The site on this Tll0287-like domain-containing protein posed a mixed chemical problem. Leucine, proline and aromatic side chains lay among charged ones, across both helices and loops, so a nanobody had to cover nonpolar surface without stranding polar groups. All structures and binding effects below came from computation, and experiments might show something different.

Target sequence: MVRIFLMALLMASLWIQASPPTLASVNPDELGKVVTAIEQLDQMRIGLASTLEGGTGEPTLDTFKAVCAPVGKQAKEIAAANGWQVRQVALKYRNPNHAPRTALEVQAFNQFDNNRQLQAFWQTDNEGVHYFRRIDVQASCLACHGAKNRRPAFIQEKYPSDRAYGFRVGDLRGIYAVTIPQIQQALQTSP

Starting nanobody: EVKLVESGGGLVQPGGSLRLSCAASGRTSDIDLIGWYRQTPGKQRDLVAGIDSGGSTNYGDSVKGRFTISRDNTKNTVYLQMNSLKPEDTAVYYCAALVLGPYGGSVRAYWGQGTQVTVSS

Here is the predicted structure of the unmutated complex.
């Protein structure tokens, strides 16, 4: 908590960085909304995934629809409501649409891999403000993302090219990647 | 451990076609994702097209239906067929390969030097 407040005071340095003609200005209220929304989304992910810990049956397609898919739906709703781009990105993905789409997303994975204590960070460029937040593997995730040969039968049958396995608790599963577009932030942002 | 060399860039009129090649050498069996990114001045390198080790492809929204990625594993070469080229496709095109580490989260990215594609009337 205290470290977050100290990093927020760096808004004055962002003011200095926004002096170059192409850098996006950071709206601190809108960035705070991103942080809040993504933490709430991640808590939803964790809470839904935790329902698997007490289960005795093998996860099914209905389990996936109840536990995994709602997170993706909520991410789309957050993006639409705020004019943001919101992505869940993974190197070892089940859905190819989650593969990295920018060099910045790839770079974010390297930053999180190089510093396991880093939970989130942001930066600016000519396209807007980019916020990245790590997604770590929890024990409940291993029902579908553990050893390749222990994945639920429906995963093995339906996704023969699946890459989303072999994880251990604490591994970097993926990231949330949020972009606040430069033009929308300046013209349409509502605090 | 992985080296990428692009070729096939050039100057073409709108509506034209080009084919880019990316030759990979070194520890190519370790590559998990390989594809093409492009960069215009002042912007990030954005995905154009990628193909994973299982053959699944993905495309950037602005090129879907016009560009096709393919791979020849016997030549360790990835191709990008670019059809119906538009002025907004003008960029430096980079080949990139991602190699995942053995311990569930590490990644190394290898980049080629880039090849210029210019679409101009």

Numbering is sequential along each chain, not by an antibody scheme. Every change was in the nanobody, and each variant was compared with the parent sequence, meaning the best design up to that round.

## Round 1: positions 52, 56 and 103

In Asp52Leu/Ser56Thr/Tyr103Asn, the replaced aspartate had hydrogen-bonded to target Tyr93 and packed against it and Arg163. Ser56 had only grazed target Pro96 and Ser161, and Tyr103 target Asp171. The combination was predicted to weaken binding greatly. No reliable complex emerged, possibly because leucine could not keep the hydrogen bond, though no change was isolated.

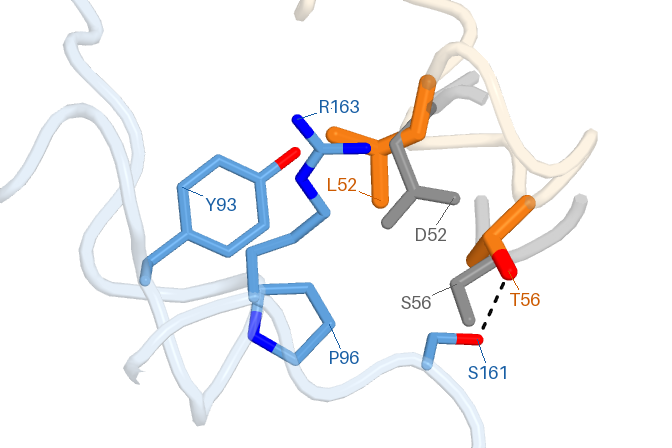
Asp52Leu/Ser56Thr, with old side chains gray, new ones orange, and target Tyr93, Pro96, Ser161 and Arg163 blue. Here and below, any dashes link polar atoms that lie close in one sampled model; the description keeps to bonds found in a majority of the models.

## Round 2: position 103

Tyr103Lys replaced the CDR3 ring that brushed target Asp171. Predicted binding was essentially unchanged, and the parent sequence stayed. The lysine lay near the like-charged target Arg116, suggesting a position exposed enough to tolerate some repulsion.

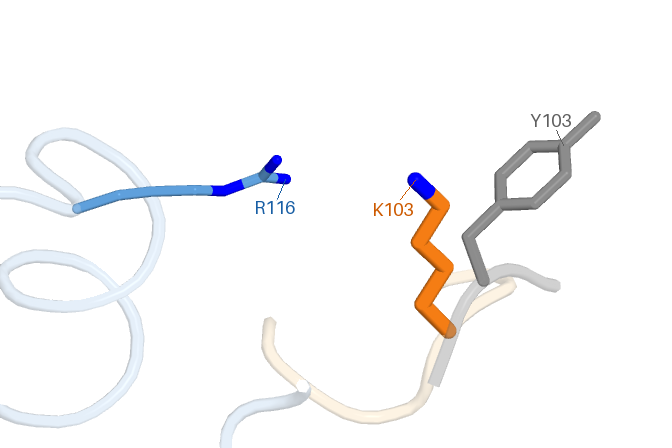
Tyr103Lys with target Arg116.

## Round 3: positions 58 and 106

Asn58Gly/Ser106Asp altered an asparagine lightly touching target Pro96 and Ala99, and a serine resting on target Asp113. The pair was computed to be strongly unfavorable. The nanobody could not be placed with confidence; repulsion between the two aspartates or a looser CDR2 may have been responsible.

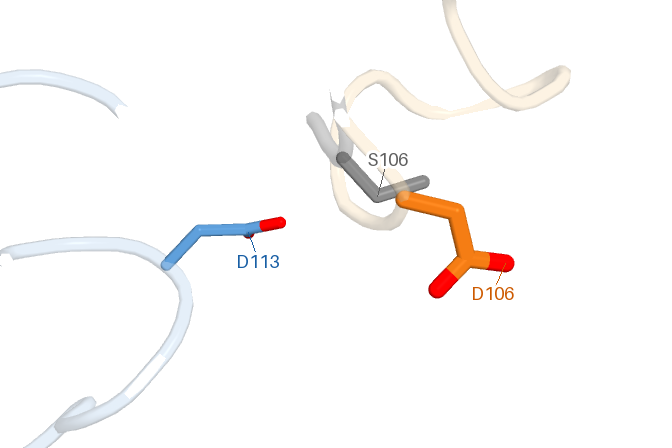
Ser106Asp with target Asp113.

## Round 4: positions 32, 33 and 100

Before Asp32Tyr/Leu33Trp/Leu100Trp, Asp32 formed a salt bridge with target Arg163, while the leucines lay against target Tyr93 and Leu91, respectively. Binding was predicted to weaken sharply, with no dependable bound structure. Both the lost charge and crowding by three large rings were plausible causes.

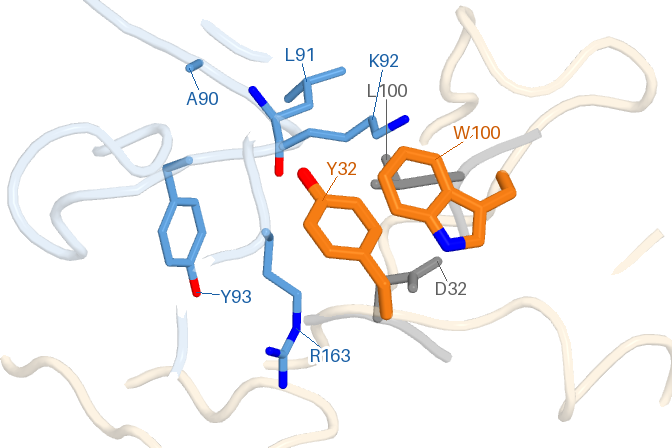
Asp32Tyr/Leu100Trp with target Leu91, Lys92, Tyr93 and Arg163.

## Round 5: position 53

Ser53Ala removed the hydroxyl from a CDR2 serine that hydrogen-bonded to target Arg163. This was computed to be highly unfavorable, and the binding geometry became uncertain. Since little else distinguishes alanine from serine, that bond probably mattered.

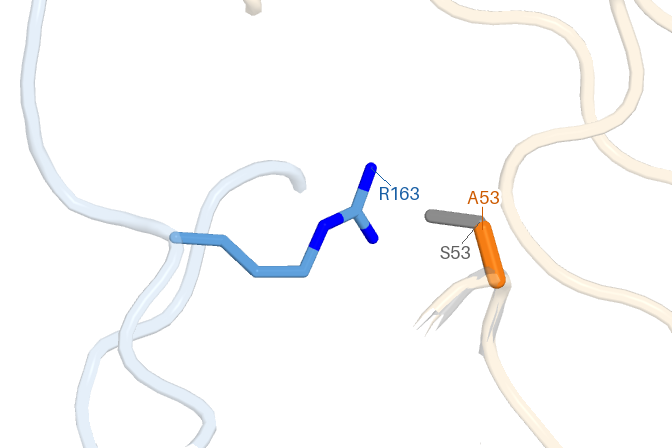
Ser53Ala with target Arg163.

## Round 6: position 58

Asn58Ile put a branched hydrocarbon where the CDR2 amide had skimmed target Pro96 and Ala99. It was predicted to strengthen binding and was carried forward. Ile58 packed against Pro96, whose nonpolar ring likely suited isoleucine better than an amide that is costly to strip of water.

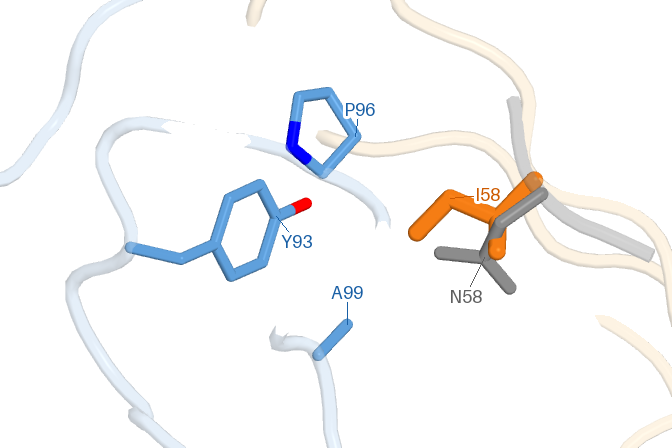
Asn58Ile with target Tyr93, Pro96 and Ala99.

## Round 7: position 107

Val107Asn changed a CDR3 residue that packed against target Leu91 and Val106 and made a backbone hydrogen bond to target Asn110. Much weaker binding was predicted. No convincing complex remained, probably because a polar amide fitted poorly between aliphatic side chains.

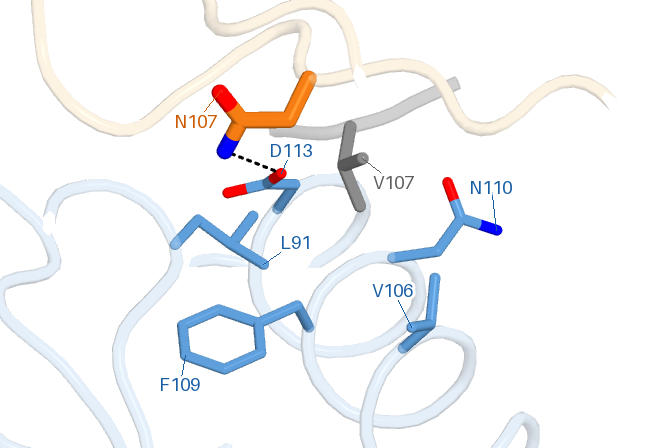
Val107Asn with target Leu91, Val106, Phe109 and Asn110.

## Round 8: position 52

Asp52Arg reversed the charge of the CDR2 residue hydrogen-bonded to target Tyr93. The change was computed to be very unfavorable and left the orientation unresolved. A long cation presumably could not reproduce the short aspartate's bond, and may have repelled target Arg163.

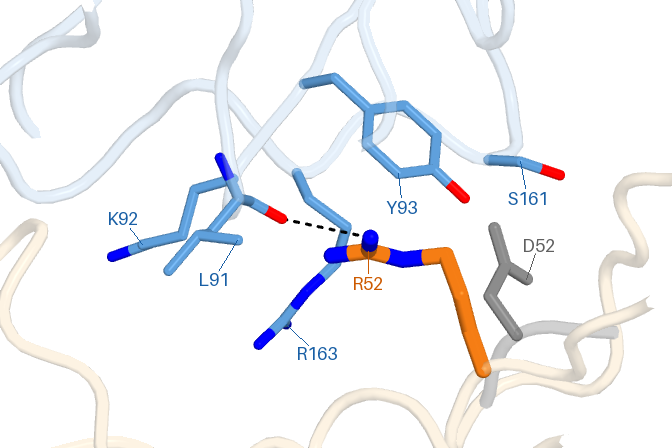
Asp52Arg with target Lys92, Tyr93 and Arg163.

## Round 9: positions 52, 58 and 106

Asp52Ser/Ile58Leu/Ser106Asn altered the partners of target Tyr93, Pro96 and Asp113, respectively. Together they were predicted to weaken binding severely. Without a trustworthy structure the cause stayed open, although every variant lacking Asp52 fared badly, consistent with a need for its carboxylate.

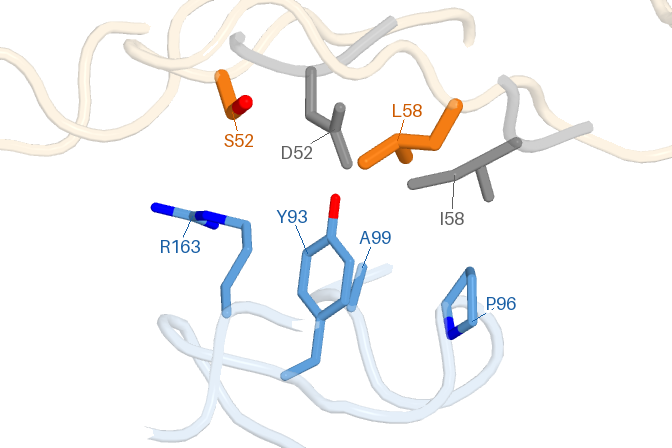
Asp52Ser/Ile58Leu with target Tyr93, Pro96, Ala99 and Arg163.

## Round 10: positions 32, 33 and 104

Asp32Gln/Leu33Val/Gly104Glu replaced the acid paired with target Arg163, a leucine now just touching target Tyr93, and a glycine skirting target Leu91, Lys92 and Leu172. The set was computed to be far less favorable and gave no clear binding mode. Neutralizing position 32 or crowding position 104 could each have contributed.

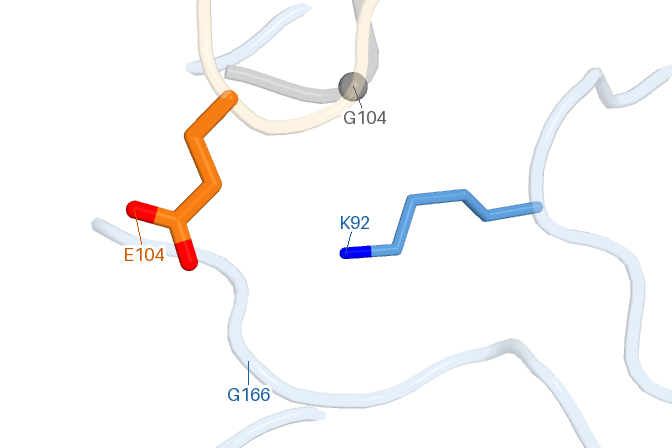
Gly104Glu, with the variant laid onto the earlier design's pose, beside target Lys92 and Gly166.

## Round 11: positions 100 and 105

Leu100Glu/Gly105Phe changed two CDR3 residues: a leucine against target Leu91, and a glycine in faint contact with target Leu91, Phe109, Asp113 and Leu172. Binding was predicted to strengthen, and this became the parent sequence.

Phe105 lay against target Lys92, Gly166, Phe167 and Asp171, while Glu100 only brushed Leu91 and Lys92. Nanobody Asp32 gained a salt bridge to Lys92, although Val107 lost its bond to target Asn110. Added ring packing and charge pairing may have outweighed that loss, but neither change was tested alone.

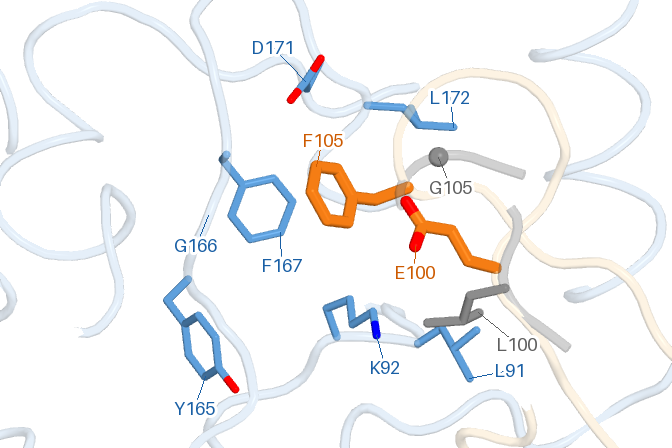
Leu100Glu/Gly105Phe with target Leu91, Lys92, Gly166, Phe167 and Asp171.

## Round 12: position 56

Ser56Gly deleted a CDR2 side chain that by now hydrogen-bonded to target Ser161. It was computed to be strongly unfavorable. Gly56 made no lasting contact, and target Lys92 switched its salt bridge from nanobody Asp32 to Glu100. The missing contact and glycine's flexibility may together have shifted the interface.

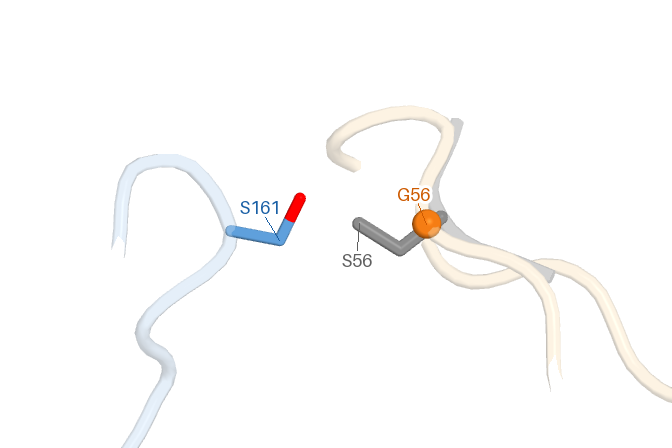
Ser56Gly with target Ser161.

## Round 13: positions 32, 56 and 101

Asp32Asn/Ser56Asp/Gly101Arg replaced the acid bridging target Lys92 and Arg163, the serine bonded to target Ser161, and a glycine with no steady partner. The trio was predicted to weaken binding. Asn32 hydrogen-bonded to target Arg163 and the Leu91 backbone, Asp56 met target Pro96, and Arg101 paired with target Asp113. These contacts apparently did not repay the loss of two salt bridges, the serine's bond and some packing elsewhere.

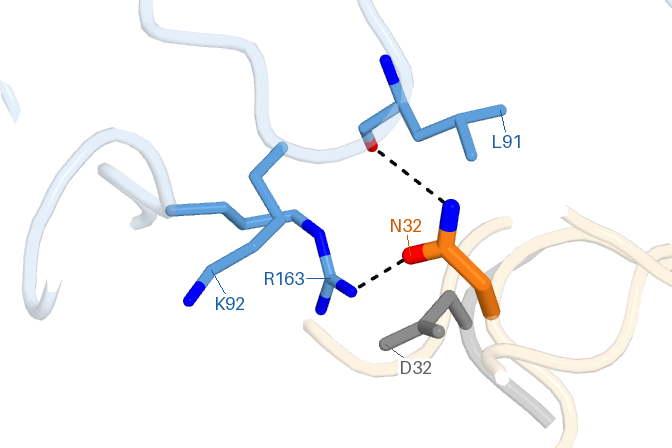
Asp32Asn with target Leu91, Lys92 and Arg163.

## Round 14: positions 32 and 58

Asp32Ser/Ile58Val shortened both that bridging acid and the isoleucine lying on target Tyr93 and Pro96. A large weakening of binding was predicted. Ser32 scarcely reached target Arg163, Val58 only grazed target Pro96 and Asn97, and nanobody Ser53 lost its bond to Arg163. Both replacements were probably too short, and a new salt bridge from nanobody Glu100 to Arg163 did not compensate.

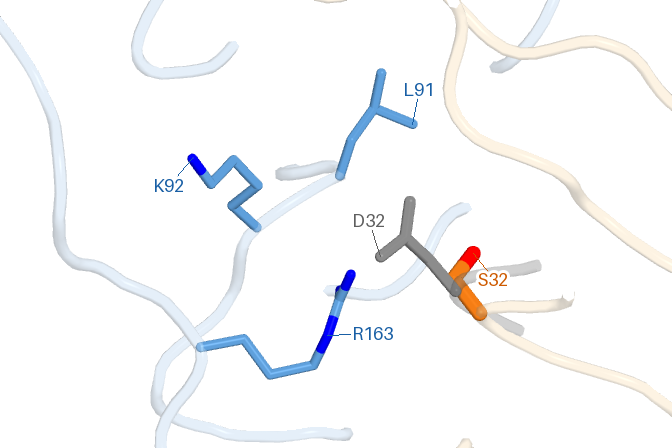
Asp32Ser with target Leu91, Lys92 and Arg163.

## Round 15: positions 54, 103 and 105

Before Gly54Gln/Tyr103His/Phe105Gly, Gly54 lightly touched target Arg163, Tyr103 rested on target Asp113, and Phe105 covered the patch around target Phe167. The combination was computed to be favorable and became the parent sequence.

Gln54 packed against target Ser161 and Arg163, while His103 hydrogen-bonded to target Asp113 and contacted Arg116. The phenyl packing was gone, but nanobody Gly104 gained a backbone-to-backbone hydrogen bond with target Leu172, and Glu100 took over target Lys92 from Asp32. A better polar fit was the likely benefit, though the credit could not be divided.

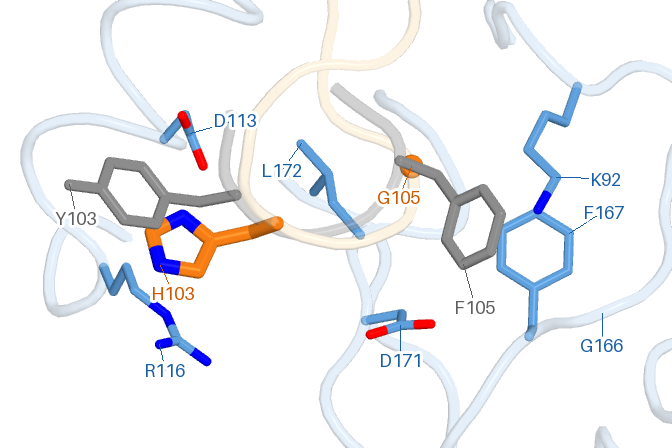
Tyr103His/Phe105Gly with target Asp113, Arg116, Phe167 and Leu172.

## Round 16: positions 32 and 98

Asp32Trp/Leu98Tyr replaced the salt-bridge partner of target Arg163 and a CDR3 leucine nestled among target Leu91, Pro100 and Val106. This was predicted to weaken binding greatly, and no credible complex was found. Lost charge pairing or an overfilled nonpolar contact could explain it.

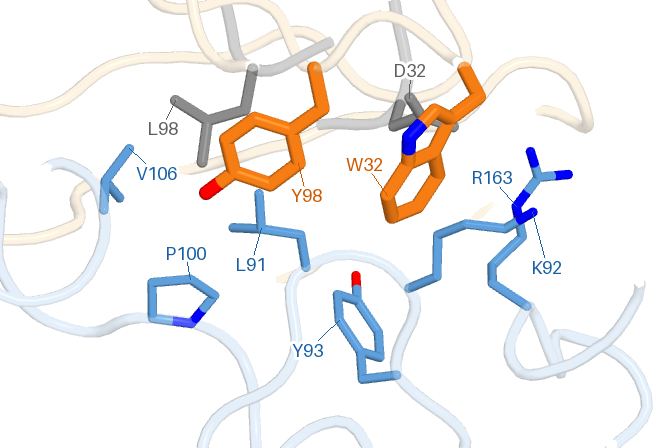
Asp32Trp/Leu98Tyr with target Leu91, Pro100, Val106 and Arg163.

## Round 17: positions 32 and 54

Asp32Trp/Gln54Asp changed two neighbors of target Arg163, which also touched target Leu91 and Ser161, respectively. The pair was computed to be highly unfavorable, leaving no well-defined arrangement. An acid at 54 seemingly could not stand in for the one at 32, at least alongside a bulky tryptophan.

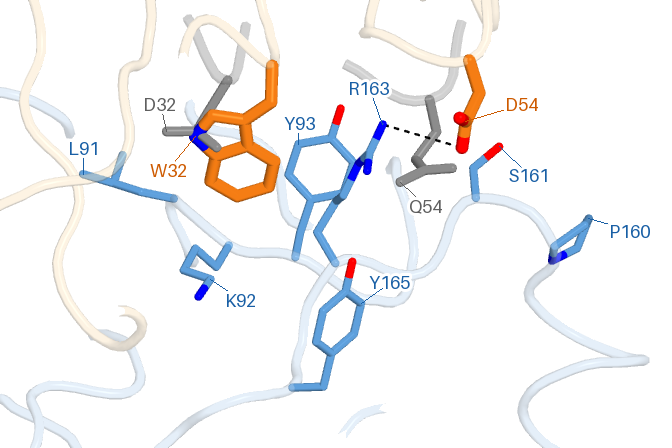
Asp32Trp/Gln54Asp with target Leu91, Ser161 and Arg163.

## Round 18: position 105

Gly105Met added a side chain where glycine had brushed target Phe109, Phe167 and Leu172. Binding was predicted to weaken. Met105 found no stable partner, and the hydrogen bonds from nanobody Gly104 and Ser53 to target Leu172 and Arg163 disappeared. Methionine probably disturbed the loop without the compensating packing that phenylalanine had offered.

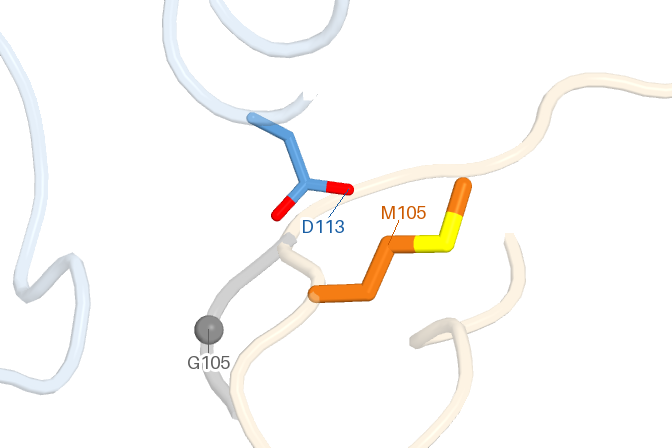
Gly105Met, with the old binder laid onto the new pose, beside target Asp113.

## What the predictions favored

The best design came from round 15. It carried Gly54Gln/Asn58Ile/Leu100Glu/Tyr103His and was computed to be far more favorable than the start.

Final nanobody: EVKLVESGGGLVQPGGSLRLSCAASGRTSDIDLIGWYRQTPGKQRDLVAGIDSQGSTIYGDSVKGRFTISRDNTKNTVYLQMNSLKPEDTAVYYCAALVEGPHGGSVRAYWGQGTQVTVSS

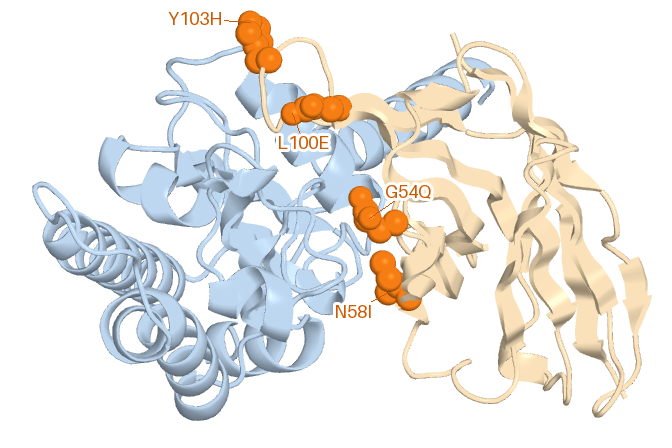
The whole final complex, with the target pale blue, the nanobody pale orange and side chains differing from the start as orange spheres.

The predictions favored short acidic and hydroxyl side chains around the target's loops: nanobody Asp32 and Ser53 for target Arg163, Asp52 for target Tyr93, and Ser56 for target Ser161. Aliphatic residues suited the nonpolar patches, with Ile58 on target Pro96, and Leu98 and Val107 around target Leu91. Nanobody Gln54, Glu100 and His103 added contacts to polar target residues, though each arrived with other changes. The framework, never varied, contributed Tyr37, Trp111 and backbone hydrogen bonds from the stretch between Gly42 and Leu47.

The same predictions argued against removing the nanobody's acids at 32 and 52 or its hydroxyls at 53 and 56, and against a polar amide at 107. Less certainly, they disfavored large rings at 32 and 98 and an acid at 106, facing target Asp113. At nanobody position 105, they favored glycine or a side chain that made contacts of its own.